# Shaping a minibinder for a Paracoccus thioesterase

The target is a thioesterase from Paracoccus.

Target sequence: MTNRPVPRQRRDYAAFEVIQTRWNDNDQYGHVYNVAYLELFDSAMNNWMLPRGMLRPDGGEPLAVVVENGCAYFRQIAYPDPVTIGLRLAQMGSSSLVLELGLFRADEDEESAQARFVLVCVDGESRRPVPFPEHQRQVLSSLRVDTAE

Starting binder: HEFSDEQLARARQYAEAAARLWARQNANYRAGDGGRRYLAIVISADPDDDDGRFDEMRNYLFDLPGEDEAEEALDDVLADDDDDPKVFIFDLS

Computed backbone of the complex, before any changes:
Amino acid sequence: MTNRPVPRQRRDYAAFEVIQTRWNDNDQYGHVYNVAYLELFDSAMNNWMLPRGMLRPDGGEPLAVVVENGCAYFRQIAYPDPVTIGLRLAQMGSSSLVLELGLFRADEDEESAQARFVLVCVDGESRRPVPFPEHQRQVLSSLRVDTAE
Amino acid sequence: HEFSDEQLARARQYAEAAARLWARQNANYRAGDGGRRYLAIVISADPDDDDGRFDEMRNYLFDLPGEDEAEEALDDVLADDDDDPKVFIFDLS
């Protein structure tokens, strides 16, 4: 039984962010280093979240902590390939959520890489899990993929 | 399952960069009383793949008293893995 992720397509994601690759993202062999993928995915997540008032350190809201993340790599990409990153909400619990992201090169319909982030909402003082605020839950719900297939 | 010298160097470089990125993402997080923050980085590669790429990376945060506890927790997470991935554990405290 394989436990490795399989590639998704653009239709499997609810929102998209355009991310620019940079010259320094390439390694000496002319392709984006594996570590640069995490930075691209992180940028896409923050680009989606910050304008919606989420996850930044203004105080007054519970802290969201990344407790797991990961990347699966299917095809190489290279600066200056155009990159678009899709986002979807895979799971939403009371205090936890799972975001899944897909990296698409140019006009390709199949992702070149896939990421997963597990976040837990914690109280800033006690560091114990607490529920996500209702307004954050409503914003995050827009990332659910329609399963009316 | 053996990494080449070049794969090992890339894996170590990647693990160190991923640990720095994670630390920035979670700068406000502190371990509970008696605990320390450990980041476990698990890297999988096809041993026959000579292009220096990895198949997957998985990263786990542990809030535990010491490295022995973090290693044990990681062993539990990896108990079902059939591959023999390369593992790096960083104390972020």

Every structure and binding outcome here is a computed prediction, with no laboratory measurement behind it.

## The first helix and the loop after it

What does the binder replacement N26->Q do at the end of the first helix?

Prediction: Binding is expected to stay about the same. N26 hydrogen-bonds to the backbone of target V66, while the longer glutamine only grazes target V65 and V66, so that bond seems dispensable here. The starting binder remains the parent sequence, meaning the best design so far, on which each step is built.

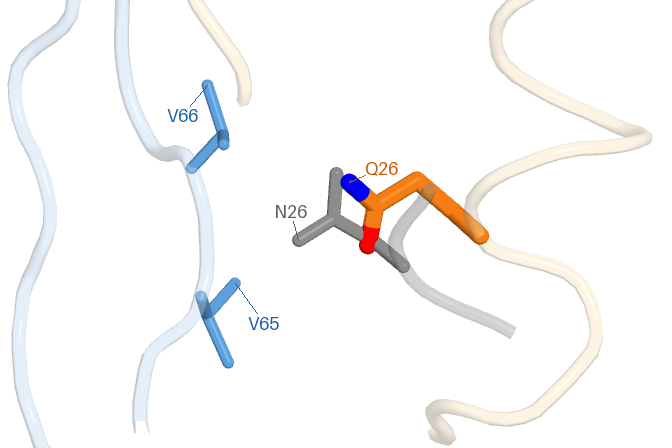
N26->Q beside target V65 and V66, with the old side chain in gray, the new one in orange and target residues in blue. Here and below, any dashes link polar atoms that lie close in one sampled model; the description keeps to bonds found in a majority of the models.

How does Y29->F, in the binder's adjoining loop, affect binding?

Prediction: The predicted effect is neutral, and the replacement is not kept. Both rings rest against target V65, which suggests that the tyrosine hydroxyl adds little. Binder N28 loses its contact with target L63 at no evident cost.

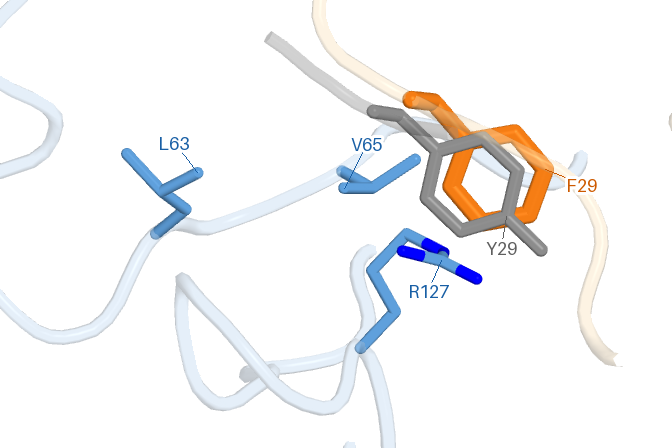
Binder Y29->F with target L63, V65 and R127.

## The helix and the pairing strand

What follows from R10->A/A17->S/D55->N/E56->R?

Prediction: Binding is predicted to hold level, so the parent sequence stays. Two salt bridges disappear, from binder R10 to target D27 and from binder D55 to target R4. In the binder's second strand, which pairs with a target strand, N55 keeps the backbone hydrogen bond to target Y73, and R56 touches target P5 as well as A72. Binder S17 meets target V35 as alanine did. The salt bridges look nonessential, though the replacements could offset one another.

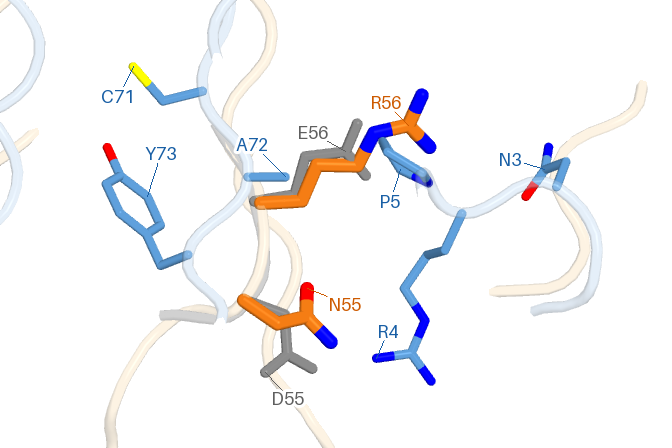
E56->R and D55->N near target R4, P5, A72 and Y73.

How does the binder respond to E6->A/Q13->R/N26->K/E56->G?

Prediction: It is expected to be a far weaker binder and is set aside. In the parent sequence, E6, Q13, N26 and E56 meet target Y29, Y33, V66 and A72 respectively, Q13 only faintly. The variant cannot be placed reliably on the target, so its contacts are unknown. A flexible glycine might loosen the pairing strand, but no single replacement can be blamed.

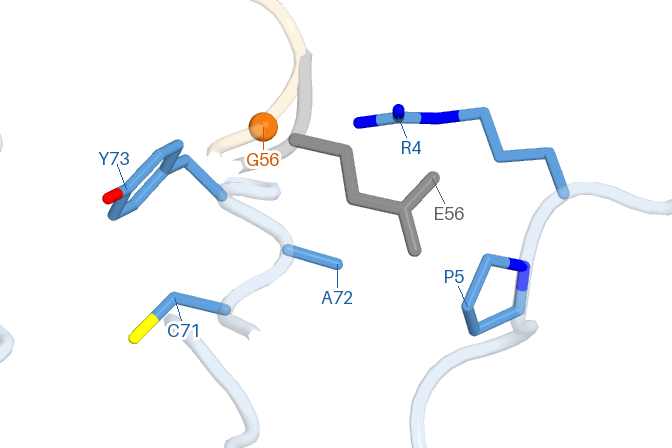
E56->G beside target R4, P5, C71, A72 and Y73.

What about Y29->D/E56->W/L61->W/D82->M?

Prediction: This set is predicted to impair binding severely and is dropped. No dependable bound arrangement emerges. Originally, binder Y29 and L61 lie against target V65 and V67, E56 meets target A72, and D82 brushes target M1. A charged aspartate beside one valine and a bulky tryptophan beside the other are plausible causes, though neither is tested alone.

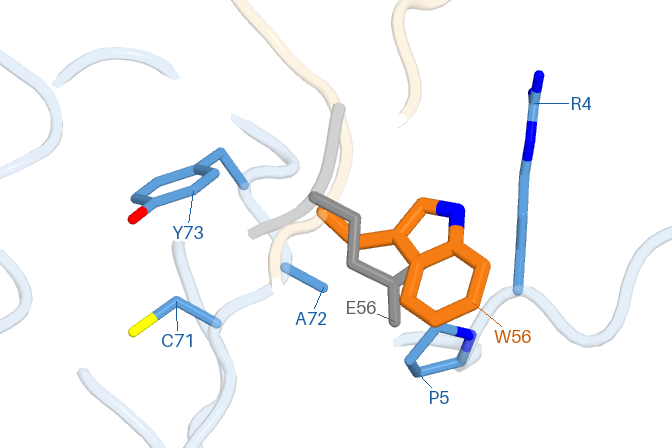
E56->W with target R4, P5 and C71 through Y73.

What does lengthening an acidic side chain with D55->E do?

Prediction: Little change in binding is expected, and D55 stays. Glutamate preserves the salt bridge and packing with target R4, along with the backbone bond to target Y73. Further salt bridges form from binder R24 to target E39 and from binder E56 to target R4. They bring no clear gain, perhaps because water competes well for such charges.

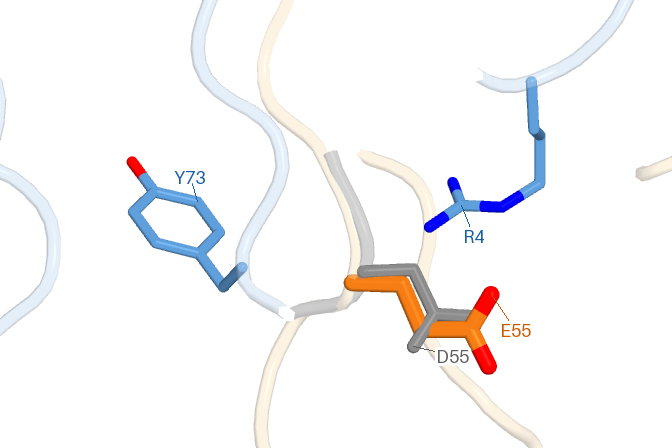
D55->E next to target R4 and Y73.

Where does E6->P/Y14->R/R58->K/D81->N lead?

Prediction: The predicted effect is strongly negative, and the parent sequence stands. Binder Y14 normally nestles against target N34, V35 and L38 and hydrogen-bonds to target Y73. Binder E6 and D81 bond to target Y29 and N3, while R58 skims the target strand. Arginine may suit the partly hydrophobic site of Y14 poorly, and proline may disturb the helix, but there is no trustworthy model of the variant complex to check.

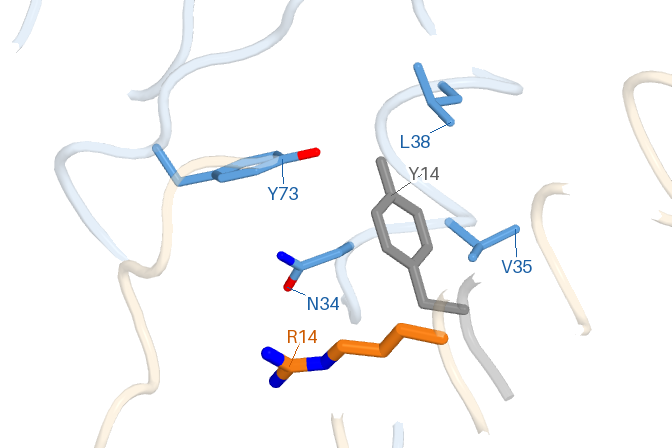
Y14->R among target N34, V35, L38 and Y73.

What happens with E6->G alone?

Prediction: The variant is predicted to bind about as well and is not adopted. Glycine gives up the hydrogen bond and packing with target Y29, and binder N28 parts from target L63. These contacts appear to contribute little, so losing the E6 side chain probably does not by itself explain the earlier setbacks.

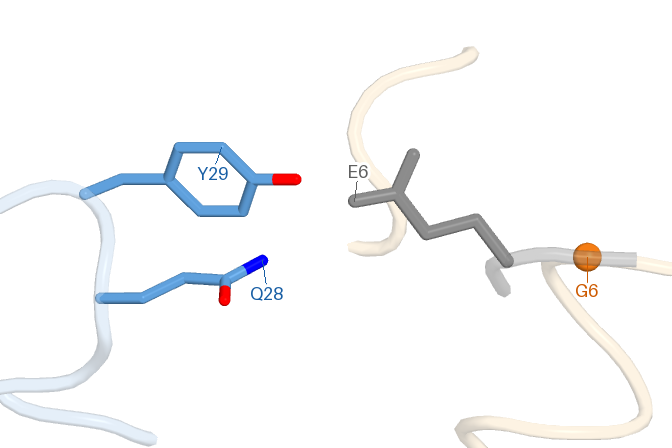
E6->G near target Q28 and Y29.

How does Q25->N/R30->W/D55->N/R58->Y fare?

Prediction: It is predicted to bind much worse and is discarded. In the parent sequence, Q25 hydrogen-bonds to target D42, R30 lies near target R127, D55 pairs with target R4, and R58 grazes target N69 and G70. The variant's position is too uncertain to supply an explanation. Since D55->N appeared in a neutral step, suspicion falls on the other replacements or on the combination.

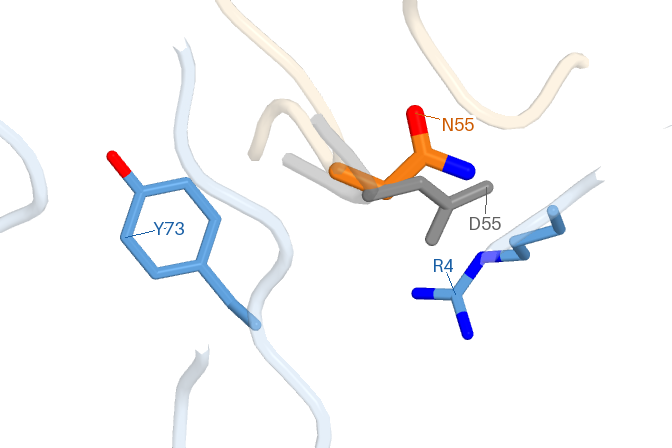
D55->N beside target R4 and Y73.

## The helix face and the flanking loops

Does shortening a helix side chain with Q13->N matter?

Prediction: No real shift in binding is predicted, so Q13 remains. Either amide makes only glancing contact with target Y33. The salt bridge from binder R24 to target E39 appears again, still without evident benefit.

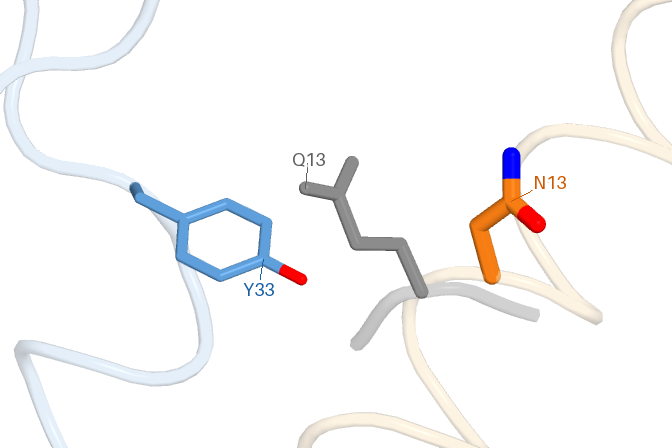
Q13->N next to target Y33.

What comes of exchanging one positive residue for another with R30->K?

Prediction: The predicted effect is negligible, and R30 stays. Arginine sits close to the like charge of target R127, whereas lysine hardly reaches that residue. Any repulsion relieved is probably small.

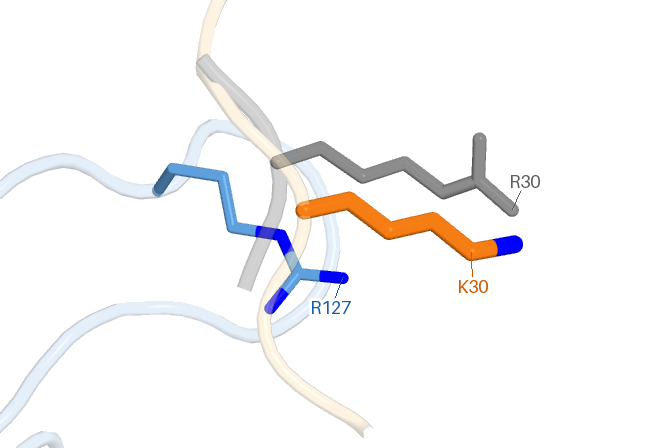
R30->K alongside target R127.

What is the result of Q13->Y/Y29->K/R53->Q/D81->L?

Prediction: This step is predicted to diminish binding and is not kept. Binder Y13, K29 and L81 make no lasting target contact, so the packing on target V65 and the bond to target N3 vanish. Binder position 53 shifts from target Q76 to Y73. The helix also loses contacts from L21, Q25 and N26 to target L38, D42 and V66. Removing the ring at binder position 29 may unseat this end of the helix, although its role is not isolated.

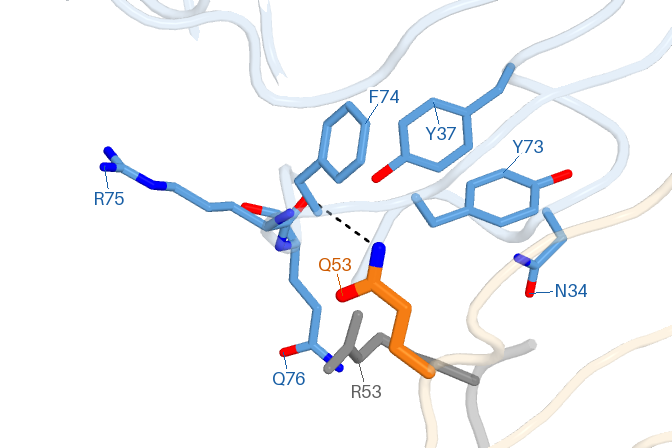
R53->Q with target N34, Y37 and Y73 through Q76.

How does R10->Q/Y14->N/N28->Q/F54->N compare with the parent sequence?

Prediction: A much weaker binder is expected, and the set is rejected. Its placement on the target is unresolved. Binder R10 and N28 had contacted target D27 and L63, both contacts that were lost in neutral steps. That makes the removal of the Y14 and F54 rings, which lie against target N34, the likelier cause, since a small polar asparagine covers much less surface.

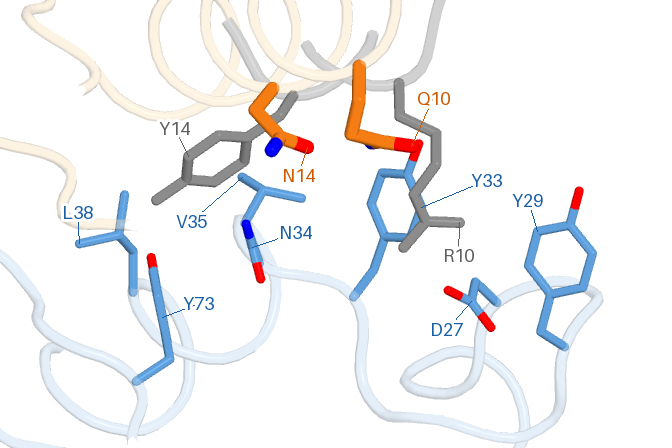
Y14->N and R10->Q near target D27, Y29, N34, V35, L38 and Y73.

## Along the target strand and beside target L38

What does removing a strand charge with E56->Q do?

Prediction: It is predicted to improve binding, and this variant becomes the parent sequence. Glutamate rested on target A72, while glutamine only lightly touches target R4, P5, C71, A72 and Y73. The contacts do not explain the gain. One possibility is that a very acidic binder benefits from carrying less negative charge.

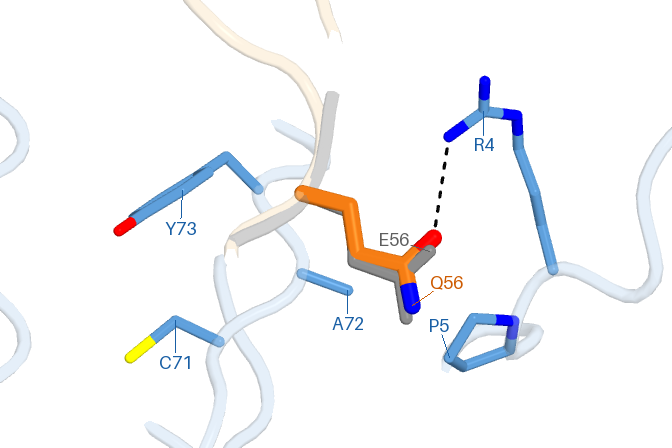
E56->Q beside target R4, P5, C71, A72 and Y73.

With Q56 in place, what does L21->Y do in the helix?

Prediction: The variant is predicted to bind worse, so the parent sequence is unchanged. Leucine lies against target L38 and E39. Tyrosine instead lies against target E39 and D42, hydrogen-bonding to the latter. Binder Y14 gains contact with target Y33, but N26 loses its bond to target V66. The larger ring may nudge the helix in a way that the new bond cannot repay.

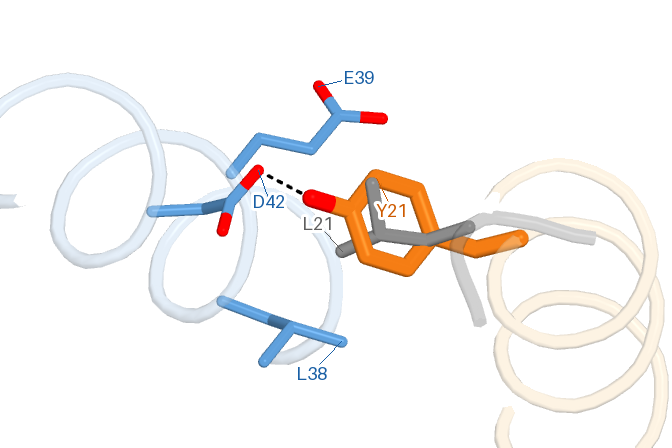
L21->Y facing target L38, E39 and D42.

What is the effect of F54->A, just before the pairing strand?

Prediction: The predicted effect is negative, and F54 is retained. In this parent sequence the ring only brushes target N34 and Y73, and alanine makes a backbone hydrogen bond to N34. Binder Y14 picks up target Y33 and N34, and R10 bridges to target D27. However, Y14 loses its bond to target Y73 and binder M57 leaves target L38. The ring may matter by holding its neighbours in position.

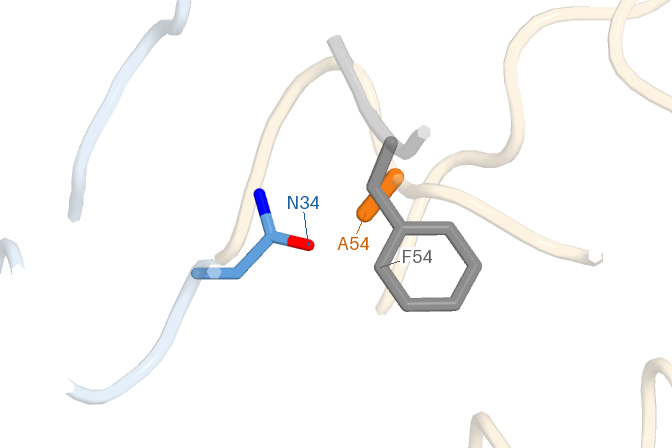
F54->A next to target N34.

How does L21->Y/R53->F/M57->T/N59->M turn out?

Prediction: This combination is predicted to boost binding greatly, and all of it enters the parent sequence. Binder F53 spreads across target Y73, R75 and Q76, where arginine met only Q76. T57 keeps the backbone bond to target C71 and trades methionine's contact with target L38 for packing and a hydrogen bond with target Y73. M59 gives up asparagine's side-chain bond to target N69 but keeps the backbone bond and lies along target V66 through N69.

In the helix, Y21 now rests on target L38 and E39 and bonds to the L38 backbone, while W22 gains packing with target L38 and F117. Binder D55 swaps its salt bridge with target R4 for a backbone hydrogen bond, and the bonds from Y14 to target Y73 and from Q25 to target D42 disappear.

Broader nonpolar contact plausibly outweighs the lost polar links, and threonine is well suited to strands. No single replacement earns the credit. Because L21->Y alone was unfavorable, it either works differently with these neighbours or is carried by them.

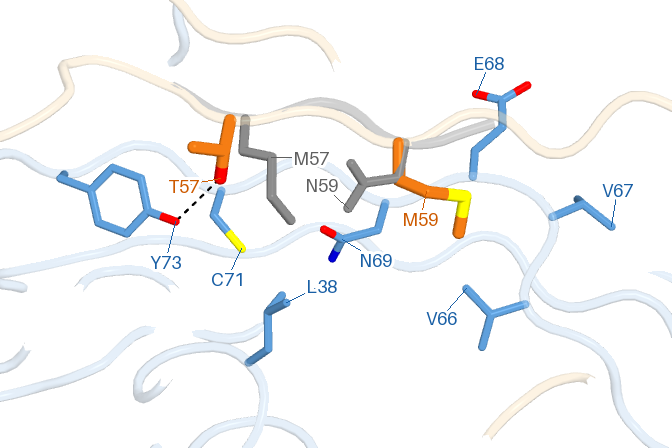
N59->M and M57->T with target L38, V66 through N69, C71 and Y73.

What does R30->K/M59->Y/Y60->E/L61->R do to this parent sequence?

Prediction: It is predicted to impair binding sharply and is not carried forward. Binder Y59 holds on to target N69 but lacks methionine's reach across V66 to E68. E60 loses the ring's packing on target E68 and brings a like charge near it. R61 loses both the packing and the backbone bond with target V67, and D55 loses its backbone bond to target R4. New contacts, a backbone bond from K30 to target R127 and packing of Q56 on target A72, do not compensate. The end of the strand seems to peel away, and R30->K, neutral earlier, is the least likely cause.

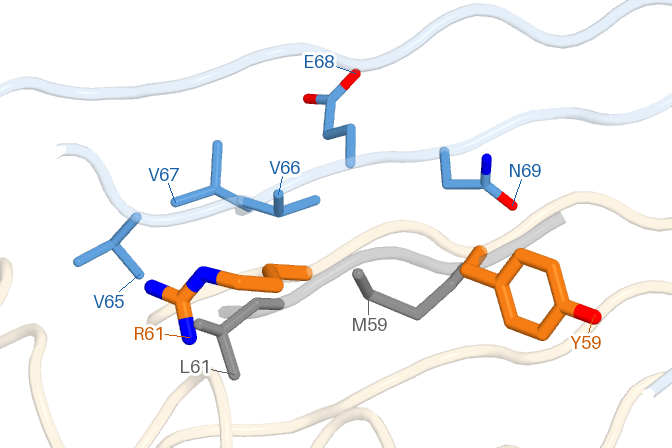
M59->Y and L61->R along target V65 through N69.

## The whole interface

The best design carries L21->Y/R53->F/E56->Q/M57->T/N59->M and is expected to be a far stronger binder than the starting sequence.

Final binder: HEFSDEQLARARQYAEAAARYWARQNANYRAGDGGRRYLAIVISADPDDDDGFFDQTRMYLFDLPGEDEAEEALDDVLADDDDDPKVFIFDLS

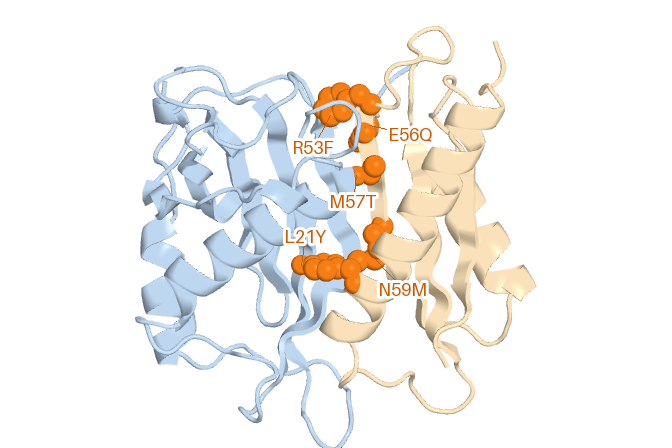
The final complex, with the target in pale blue, the binder in pale orange and side chains that differ from the start as orange spheres.

The predictions favor a binder strand whose positions 55, 57, 59 and 61 pair through their backbones with target Y73, C71, N69 and V67. Along it they favor neutral glutamine at 56, the only gain traced to a single replacement, together with threonine at 57, flexible nonpolar methionine at 59, a ring at 60 and leucine at 61.

Around the strand, they favor aromatic side chains: binder Y14 against target N34 and V35, W22 against target L38, V66 and F117, tyrosine or phenylalanine at 29 against target V65, F53 across target Y73, R75 and Q76, and F54 beside target N34. Tyrosine at binder position 21 is supported only alongside the replacements at 53, 57 and 59.

Binder positions 6, 13, 26, 30 and 55 tolerate the single replacements tried, and extra salt bridges bring no predicted benefit. The predictions argue against trimming F54 to alanine. On the less direct evidence of combined replacements, they also argue against removing the ring at 14, placing charges at 14, 29, 60 or 61, and disrupting the strand's backbone pairing.